# Swapping side chains on an antibody against a RelE/ParE family toxin

The target is a RelE/ParE family toxin from a type II toxin-antitoxin system in Chitinophagaceae. The site covers a helix near the start of the chain, part of a second helix and the neighboring strands.

Target sequence: MIVRWSKRAQSELQLAYDYIKLDSSQNAEKVKDKLISRTETLAAFPEIYPLDKYKINNRGRYRAFVLYHYRISYKVMKDAVLIVRLRHTSMSPLSY

The binder is an antibody Fv, starting as: VH: EVQLVESGAEVKKPGSSVKVSCKASGGSITDGNVTWVRQAPGQGLEWVGGFDPEEGTANYAQKFQGRVTITADESTSTAYMELTSLTSEDTAVYYCARDRDPEKDGKVPWGQGTLVTVSS VL: DIQLTQSPSSLSASVGDRVTITCQASQDIFWSLNWYQQKPGKAPNLLIYDAKFLNTGVPSRFRGSGSGTDFTFTISSLQPEDIATYYCQQDTIYSSTFGQGTRLEIK

A model of the two together, with the target as the first chain:
């Protein structure tokens, strides 16, 4: 099982990184590395986090977790975990 | 499988506008991000901009800011790129493309390209 | 805007040669880097997405690697049908940039 990122999730990670970097390049690197490394554990434990309450008609394949005030949403697929969203927790939640 | 068909070639005078269409079949144009890329004769690929249907917003390369508008119409499954204040430097083939579907294997859909020629 | 610099701008090689093309980004783009092949008169064709993944139907002689700012595209054994121009592309929903291209020819 591998971990992949949607284009939207990749874009949101870049945006989060650039935002943190305005204040601290060192902290931006740390947060980036921690977020990525946490998603890598999902290959072994894809169902470790709870179902994503913002996913419309979630039939048990969409899950989410929070790290460093970012909510990361992902889909468990047969041969992969797909990271679908990454949003700061201070932003209004969006259904999807 | 999504297929993209663009509008036909255009010949335009300097100072005018062009609007290129990109119609999707086999799926909706709004099922993913739409990208517009151009290529001048003998030159490389250049990103013009794109439309994000989830947010309902367009993003443009800085050199086209103020001259380009990219939209999508879900009811006709068609995206549009309009470029104004044309010069001979805008002579190019204009391509539309859709994002790769991250959940499915498949070919990334590109339009066939629309030649826009700007000459007096 | 992010700038992508490809090297070399053009390349001549023989059938069976290993071909290497590099792409350098002006800032960290993580893995948001694609490789396209374009033949004359045709739309670009996606070969590699997210730095290293082969797109559907792409022969295994094509390979991508790298992350951050330095990316490499390799053809392990050049075939006659690989004659094309190759582009790297940084790609997000907010902005995108192409490298200037690498024209590959047979010697």
């Amino acid at each position: 099982m591998i971990v992949r990122w949607s284009k939207r999730a990749q874009s949101e990670l870049q945006l989060a990184y650039d935002y943190i970097k305005l204040d601290s390049s060192q902290n931006a690197e740390k947060v980036k590395d921690k977020l990525i490394s946490r998603t890598e554990t999902l290959a072994a434990f894809p169902e470790i986090y709870p179902l994503d309450k913002y996913k419309i008609n979630n039939r048990g394949r969409y899950r989410a977790f929070v790290l460093y005030h970012y909510r990361i949403s992902y889909k468990v697929m047969k041969d992969a975990v797909l990271i679908v969203r990454l949003r700061h927790t201070s932003m209004s939640p969006l259904s999807y | 499988e999504v297929q993209l068909v663009e509008s036909g070639a255009e010949v335009k005078k300097p100072g005018s506008s062009v609007k290129v269409s990109c119609k999707a079949s086999g799926g909706s144009i709004t099922d993913g991000n739409v990208t517009w890329v151009r290529q001048a004769p003998g030159q490389g690929l250049e990103w013009v901009g794109g439309f994000d249907p989830e947010e309902g917003t367009a993003n443009y390369a800085q050199k086209f800011q103020g001259r380009v508008t990219i939209t999508a119409d879900e009811s006709t499954s068609t995206a549009y790129m309009e470029l104004t204040s044309l010069t001979s430097e805008d002579t190019a083939v204009y391509y539309c493309a859709r994002d790769r579907d991250p959940e499915k294997d498949g070919k990334v859909p590109w339009g066939q390209g629309t030649l826009v020629t700007v000459s007096s | 805007d992010i700038q992508l610099t490809q090297s070399p701008s053009s390349l001549s090689a023989s059938v069976g040669d290993r071909v290497t093309i590099t792409c350098q980004a002006s800032q960290d783009i993580f893995w948001s880097l694609n490789w396209y092949q374009q033949k004359p008169g045709k739309a670009p064709n996606l070969l590699i997405y997210d730095a290293k993944f082969l797109n559907t139907g792409v022969p295994s002689r094509f390979r991508g690697s790298g992350s951050g700012t330095d990316f490499t595209f390799t053809i392990s054994s050049l075939q006659p049908e690989d004659i094309a121009t190759y582009y790297c592309q940084q790609d997000t929903i907010y902005s995108s940039t192409f490298g200037q291209g690498t024209r590959l020819e047979i010697k």

Numbering runs sequentially along each chain. Binder residues carry a VH or VL label, and unlabeled residues belong to the target. All structures and binding outcomes here are computed rather than measured. Each round is compared with the parent sequence, the best design so far.

## Round 1: VL I29T and VL Y94L

VL Ile29 in CDR-L1 grazes Gln14, while VL Tyr94 in CDR-L3 rests against Ser11 and Leu15. Against the parent sequence, this variant loses on predicted affinity and is dropped.

The threonine still grazes Gln14, and the leucine keeps Leu15 but loses Ser11. Reduced coverage of the helix may matter, though either swap could be responsible.

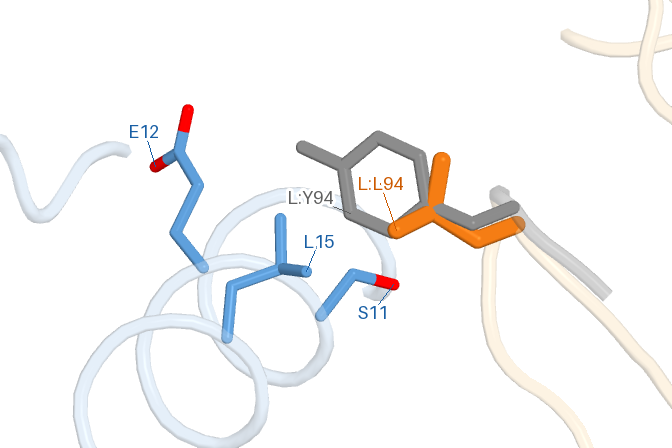
VL Y94L near Ser11, Glu12 and Leu15, with the old side chain gray, the new one orange and target residues blue. Dashes in these pictures mark polar contacts in a single prediction; the description keeps to bonds found in a majority of the models.

## Round 2: VH N33I and VL F30L

VH Asn33 in CDR-H1 brushes Arg8, and VL Phe30 lies against Leu13, Gln14, Tyr17 and Lys32. Predicted binding moves upward, and both swaps are kept.

The isoleucine brushes Lys7 and Arg8. The leucine gives up Tyr17, which VL Asp28 now touches and hydrogen-bonds to. Removing the ring may make room for that neighbor, but neither swap is tested alone.

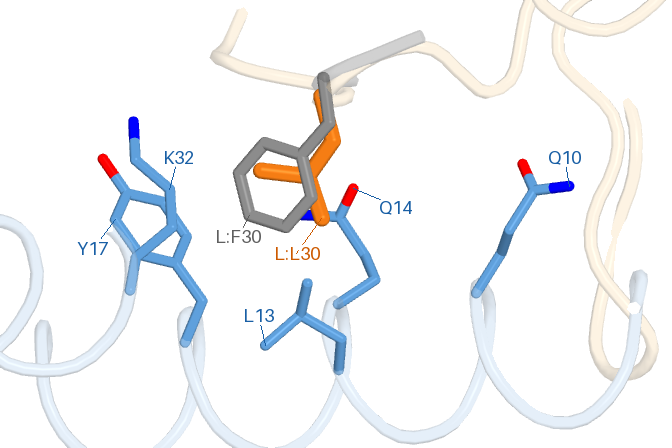
VL F30L among Gln10, Leu13, Gln14, Tyr17 and Lys32.

## Round 3: VH G32N

VH Gly32 in CDR-H1 makes no lasting contact with the target. The complex bearing this swap is predicted to be about as tight as the parent's, so glycine stays.

The asparagine finds no partner either, which probably explains the tie.

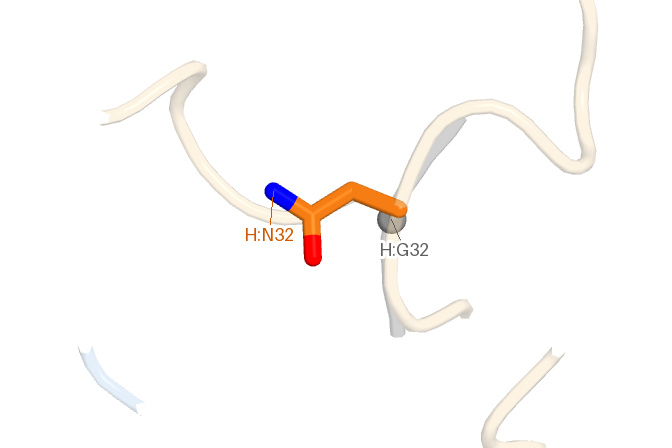
VH G32N, with no target residue close enough to draw.

## Round 4: VH P102E

VH Pro102 in CDR-H3 sits against Ser6 and Leu82 and makes a backbone hydrogen bond to Arg4. The variant is expected to gain affinity and becomes the parent sequence.

Glutamate keeps the Arg4 bond and Ser6 contact, trades Leu82 for Lys7, and hydrogen-bonds to the Lys7 backbone. That bond, which a proline side chain cannot make, plausibly supplies the gain.

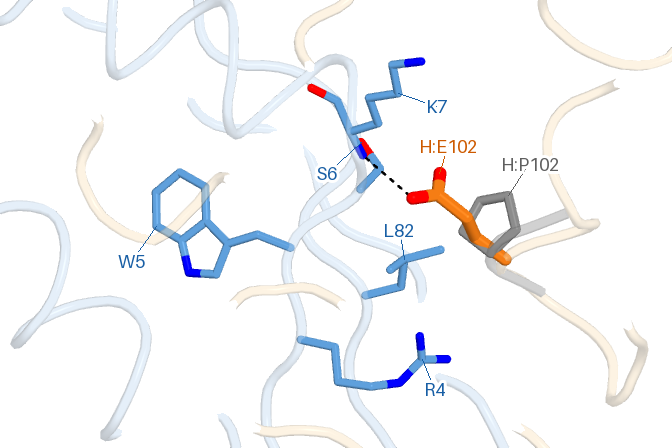
VH P102E beside Arg4, Trp5, Ser6, Lys7 and Leu82.

## Round 5: VL D91F

VL Asp91 in CDR-L3 lies against Lys7 and forms a salt bridge with it. With this swap, the modelled binder holds the target far more loosely, so aspartate stays.

Phenylalanine still touches Lys7 but cannot balance its charge, the likely cause of the loss. VH Glu103 also slips off Met77.

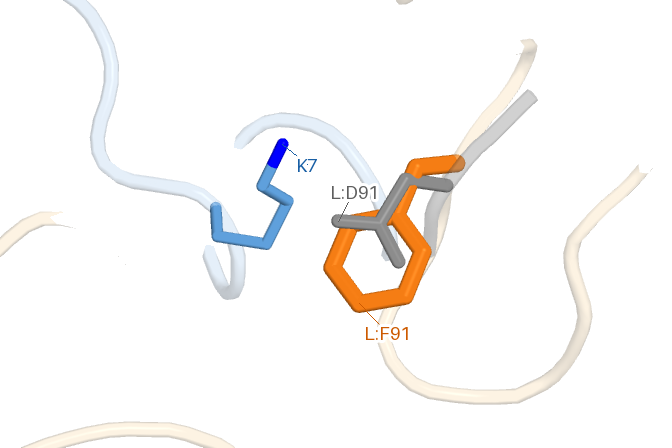
VL D91F next to Lys7.

## Round 6: VL S32D

VL Ser32 in CDR-L1 hydrogen-bonds to Gln10. Against the parent sequence, the variant loses heavily on predicted affinity and is set aside.

The binder shifts on the target, and the aspartate meets Met91. Gln10 loses its bonds to this position and VL Asp50, and CDR-L1 loses some of its hold on Leu13 and Tyr17. A second carboxylate around Gln10 may be hard to accommodate.

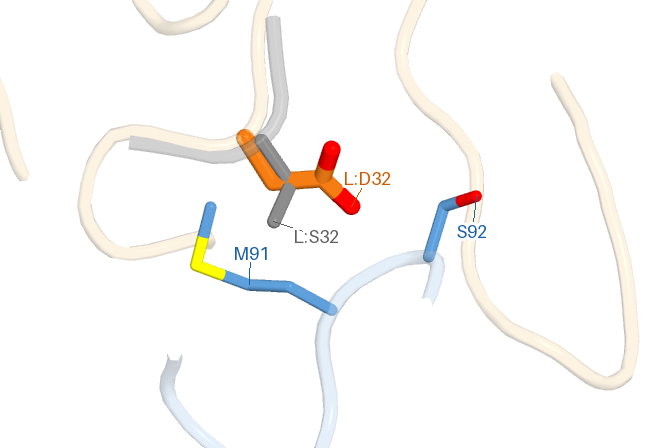
VL S32D near Met91 and Ser92, with the old binder laid onto the new pose.

## Round 7: VH E54I and VL D50Y

VH Glu54 in CDR-H2 forms a salt bridge with Arg8, and VL Asp50 in CDR-L2 hydrogen-bonds to Gln10. Predicted binding moves downward, and neither swap is kept.

Isoleucine touches Arg8 without pairing with its charge. Tyrosine bonds to the Lys7 backbone and merely leans on Gln10. The new contacts apparently fail to repay the lost polar ones.

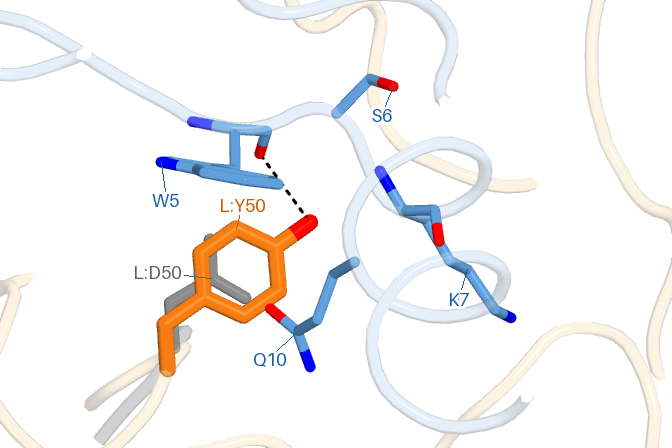
VL D50Y beside Trp5, Ser6, Lys7 and Gln10.

## Round 8: VH E103T and VL D50Y

VH Glu103 in CDR-H3 forms a salt bridge with Lys75 and touches Met77, while VL Asp50 bonds to Gln10. The computed complex is looser than the parent's, so the pair is dropped.

Threonine only skims Lys75, Met77 and Leu82, and tyrosine again exchanges the Gln10 bond for one to the Lys7 backbone. Either lost interaction could account for the decline.

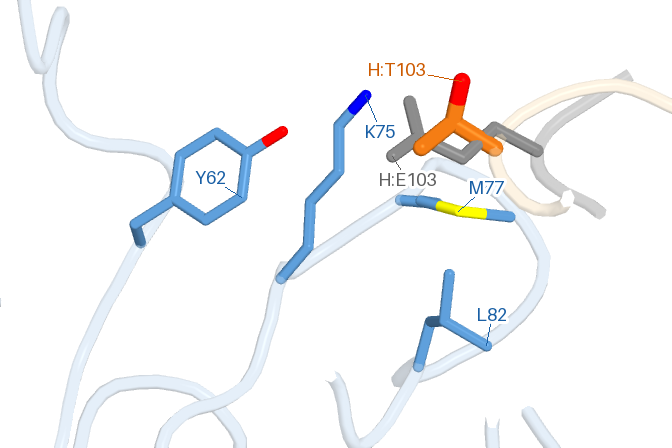
VH E103T near Tyr62, Lys75, Met77 and Leu82.

## Round 9: VL I93V

VL Ile93 in CDR-L3 contacts Lys7, Arg8 and Ser11, with a backbone hydrogen bond to Ser11. The variant is expected to roughly keep the affinity of the parent sequence, which stays in place.

Valine preserves all these contacts, suggesting that isoleucine's extra carbon adds little.

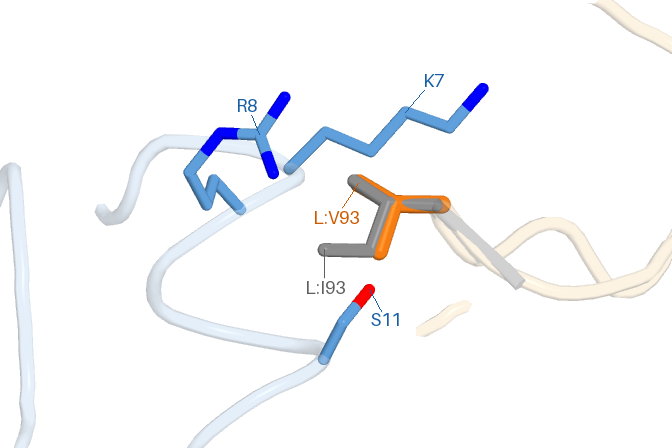
VL I93V against Lys7, Arg8 and Ser11.

## Round 10: VL L30I and VL W31F

VL Leu30 touches Leu13, Gln14 and Lys32. VL Trp31 nestles among Trp5, Gln10, Leu13 and Ile36 and hydrogen-bonds to Gln10. With both swaps, the binder is predicted to bind more tightly, and they carry forward.

Isoleucine adds Tyr17, while phenylalanine keeps tryptophan's neighbors without the hydrogen bond. Framework residue VL Tyr49 also reaches Arg4. The pair may fit this largely hydrophobic surface better, though the credit cannot be divided.

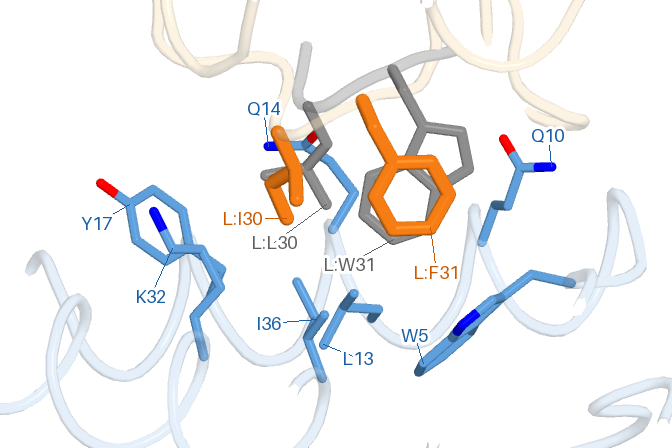
VL L30I and VL W31F among Trp5, Gln10, Leu13, Gln14, Tyr17, Lys32 and Ile36.

## Round 11: VL I30F

This swap restores the starting residue where VL Ile30 touches Leu13, Gln14, Tyr17 and Lys32. Against the parent sequence, it loses on predicted affinity, so isoleucine stays.

The ring reaches the same residues, but VL Asp28 loses its bonds to Gln14 and Tyr17. As round 2 hints, bulk here seems to disturb that neighbor.

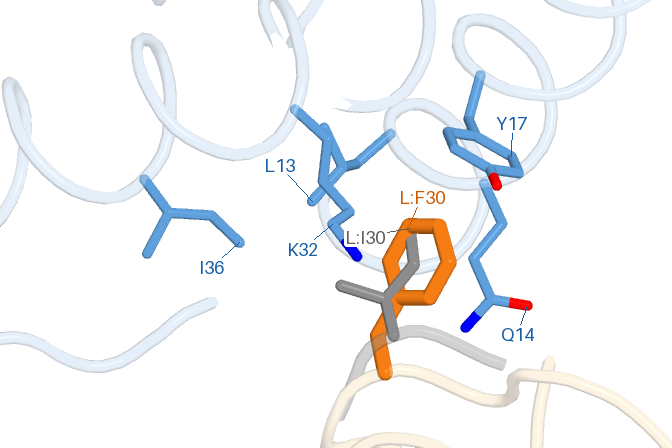
VL I30F among Leu13, Gln14, Tyr17, Lys32 and Ile36.

## Round 12: VH E102P and VL F31W

Both swaps restore starting residues. VH Glu102 bonds to Arg4 and the Lys7 backbone, and VL Phe31 contacts Trp5, Gln10, Leu13 and Ile36. Computed binding goes down, and the parent sequence stands.

Proline loses both bonds, while tryptophan regains its bond to Gln10. Round 4 makes proline a likely contributor, leaving tryptophan's share unknown.

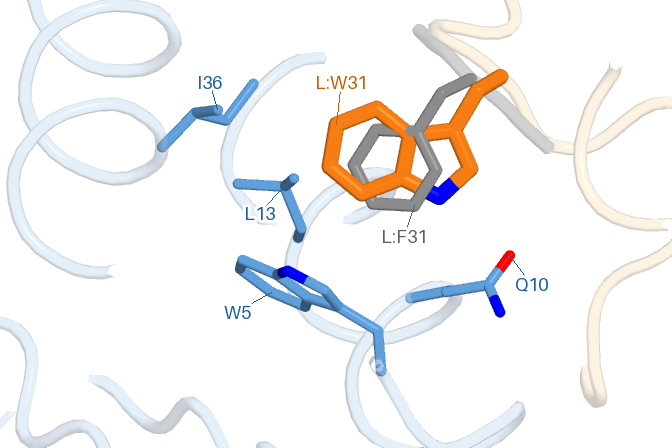
VL F31W beside Trp5, Gln10, Leu13 and Ile36.

## Round 13: VL I29F and VL I30H

VL Ile29 grazes Gln14, while VL Ile30 spans Leu13, Gln14, Tyr17 and Lys32. The predicted complex is far looser than the parent's, and both swaps are discarded.

Histidine keeps only Tyr17 and Lys32, perhaps because a polar ring suits Leu13 poorly. Phenylalanine still hardly meets the target, but its bulk could distort the loop.

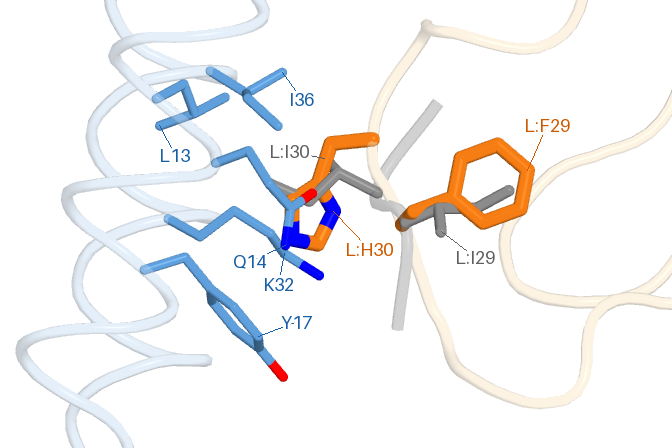
VL I30H and VL I29F near Leu13, Gln14, Tyr17, Lys32 and Ile36.

## Round 14: VL I29F and VL Y94R

VL Ile29 sits at the edge of Gln14, and VL Tyr94 covers Ser11 and Leu15. The variant is expected to lose a great deal of affinity and is not kept.

Arginine retains only Leu15, and VL Asp28 loses its bonds to Gln14 and Tyr17. A disturbed CDR-L1 and the missing tyrosine ring may both contribute.

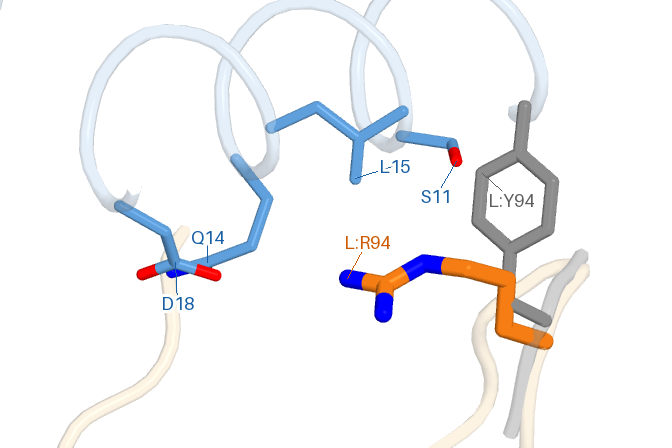
VL Y94R near Ser11, Gln14, Leu15 and Asp18.

## Round 15: VH K104D and VL Y94N

VH Lys104 in CDR-H3 has no stable target partner, whereas VL Tyr94 has Ser11 and Leu15. With these swaps, the modelled binder binds more loosely, so neither is adopted.

Neither new residue holds on to the target, and VH Glu102 loses its bond to the Lys7 backbone. Lost tyrosine packing is the simplest explanation, though the charge reversal could act indirectly.

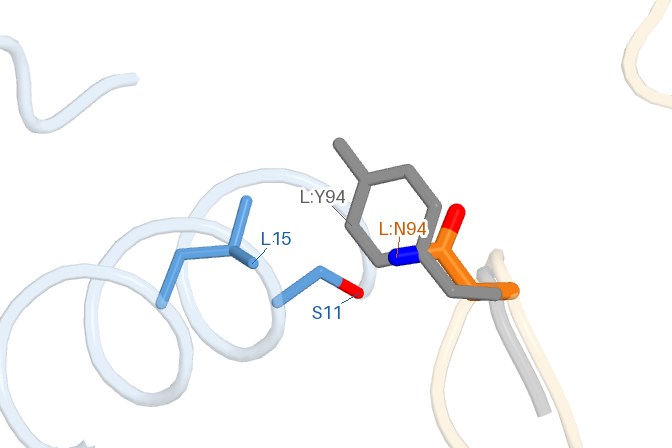
VL Y94N near Ser11 and Leu15.

## Round 16: VL I29F and VL Y94N

VL Ile29 again starts in light contact with Gln14, and VL Tyr94 against Ser11 and Leu15. The variant loses by a wide margin on predicted affinity, leaving the parent sequence unchanged.

Asparagine just brushes Ser11, and VL Ile93 loses its backbone bond there. The steeper fall than in round 15 points toward VL I29F, although its unchanged contact with Gln14 does not explain why.

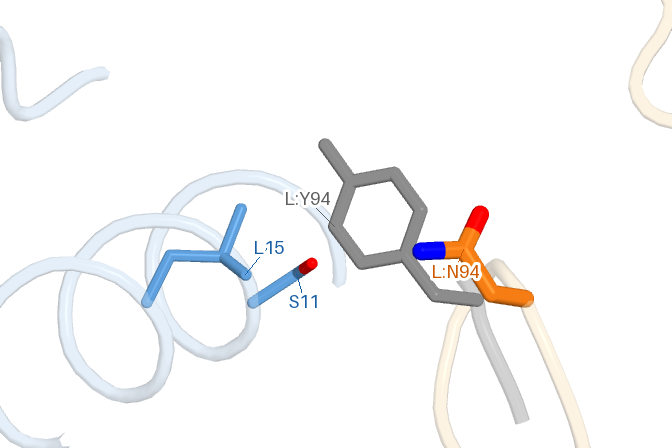
VL Y94N beside Ser11 and Leu15.

## Round 17: VL I30S and VL S32A

VL Ile30 lies across Leu13, Gln14, Tyr17 and Lys32, and VL Ser32 bonds to Gln10. Predicted binding moves sharply downward, and the pair is dropped.

Both smaller side chains only skim the target, and VL Asp28 loses its Tyr17 bond. Lost hydrophobic packing and the missing Gln10 bond are both plausible causes.

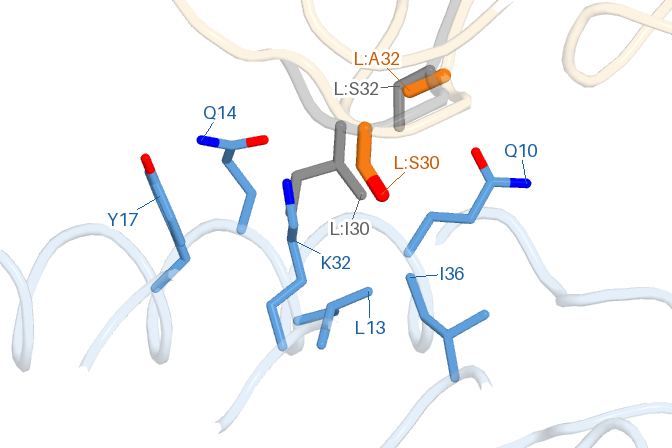
VL I30S and VL S32A among Gln10, Leu13, Gln14, Tyr17, Lys32 and Ile36.

## Round 18: VH D99V and VL I29T

VH Asp99 in CDR-H3 forms a salt bridge with Lys7, and VL Ile29 grazes Gln14. The complex is predicted to be looser than the parent's, so neither swap is kept.

Valine touches Lys7 without offsetting its charge, and threonine still grazes Gln14. The lost salt bridge echoes round 5, but VL I29T may share the cost.

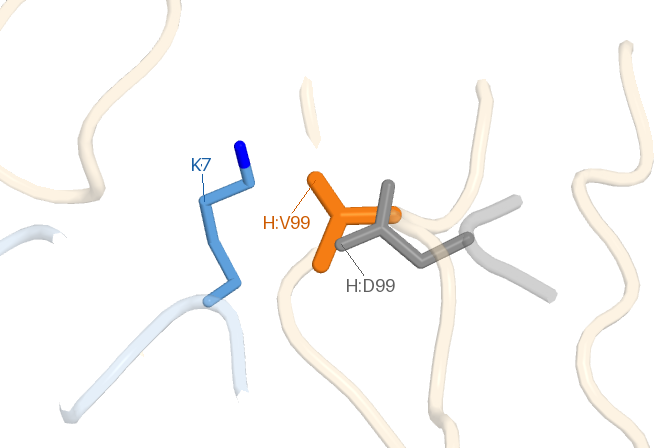
VH D99V next to Lys7.

## The resulting design

The best design comes from round 10 and carries VH N33I, VH P102E, VL F30I and VL W31F. Its predicted binding is far better than that of the starting design, and its interface is modelled with confidence.

Final sequence: VH: EVQLVESGAEVKKPGSSVKVSCKASGGSITDGIVTWVRQAPGQGLEWVGGFDPEEGTANYAQKFQGRVTITADESTSTAYMELTSLTSEDTAVYYCARDRDEEKDGKVPWGQGTLVTVSS VL: DIQLTQSPSSLSASVGDRVTITCQASQDIIFSLNWYQQKPGKAPNLLIYDAKFLNTGVPSRFRGSGSGTDFTFTISSLQPEDIATYYCQQDTIYSSTFGQGTRLEIK

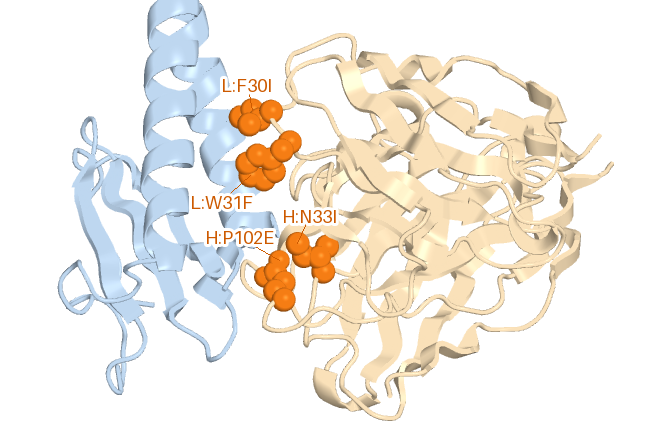
The whole final complex, with the target pale blue, the binder pale orange and side chains that differ from the start as orange spheres.

## What this target wants

The predictions favor acidic side chains facing the target's basic ones: VL Asp91 and VH Asp99 at Lys7, VH Asp52 and VH Glu54 at Arg8, and VH Glu103 at Lys75. Single swaps support VL Asp91 most directly, along with VH Glu102, which bonds to the Lys7 backbone.

Along the helices, they favor hydrophobic side chains of the right size. That means a branched aliphatic residue at VL 30, an aromatic ring at VL 31, isoleucine or valine at VL 93, and probably tyrosine at VL 94. Gln10 appears best served by hydrogen bonds from a small, neutral VL Ser32 and from VL Asp50.

They disfavor removing salt bridges, placing aspartate at VL 32, and putting a ring or a small polar residue at VL 30. VL Ile29 also seems best left alone despite its faint contact, since every variant that changes it is predicted to bind more weakly, though always alongside another swap.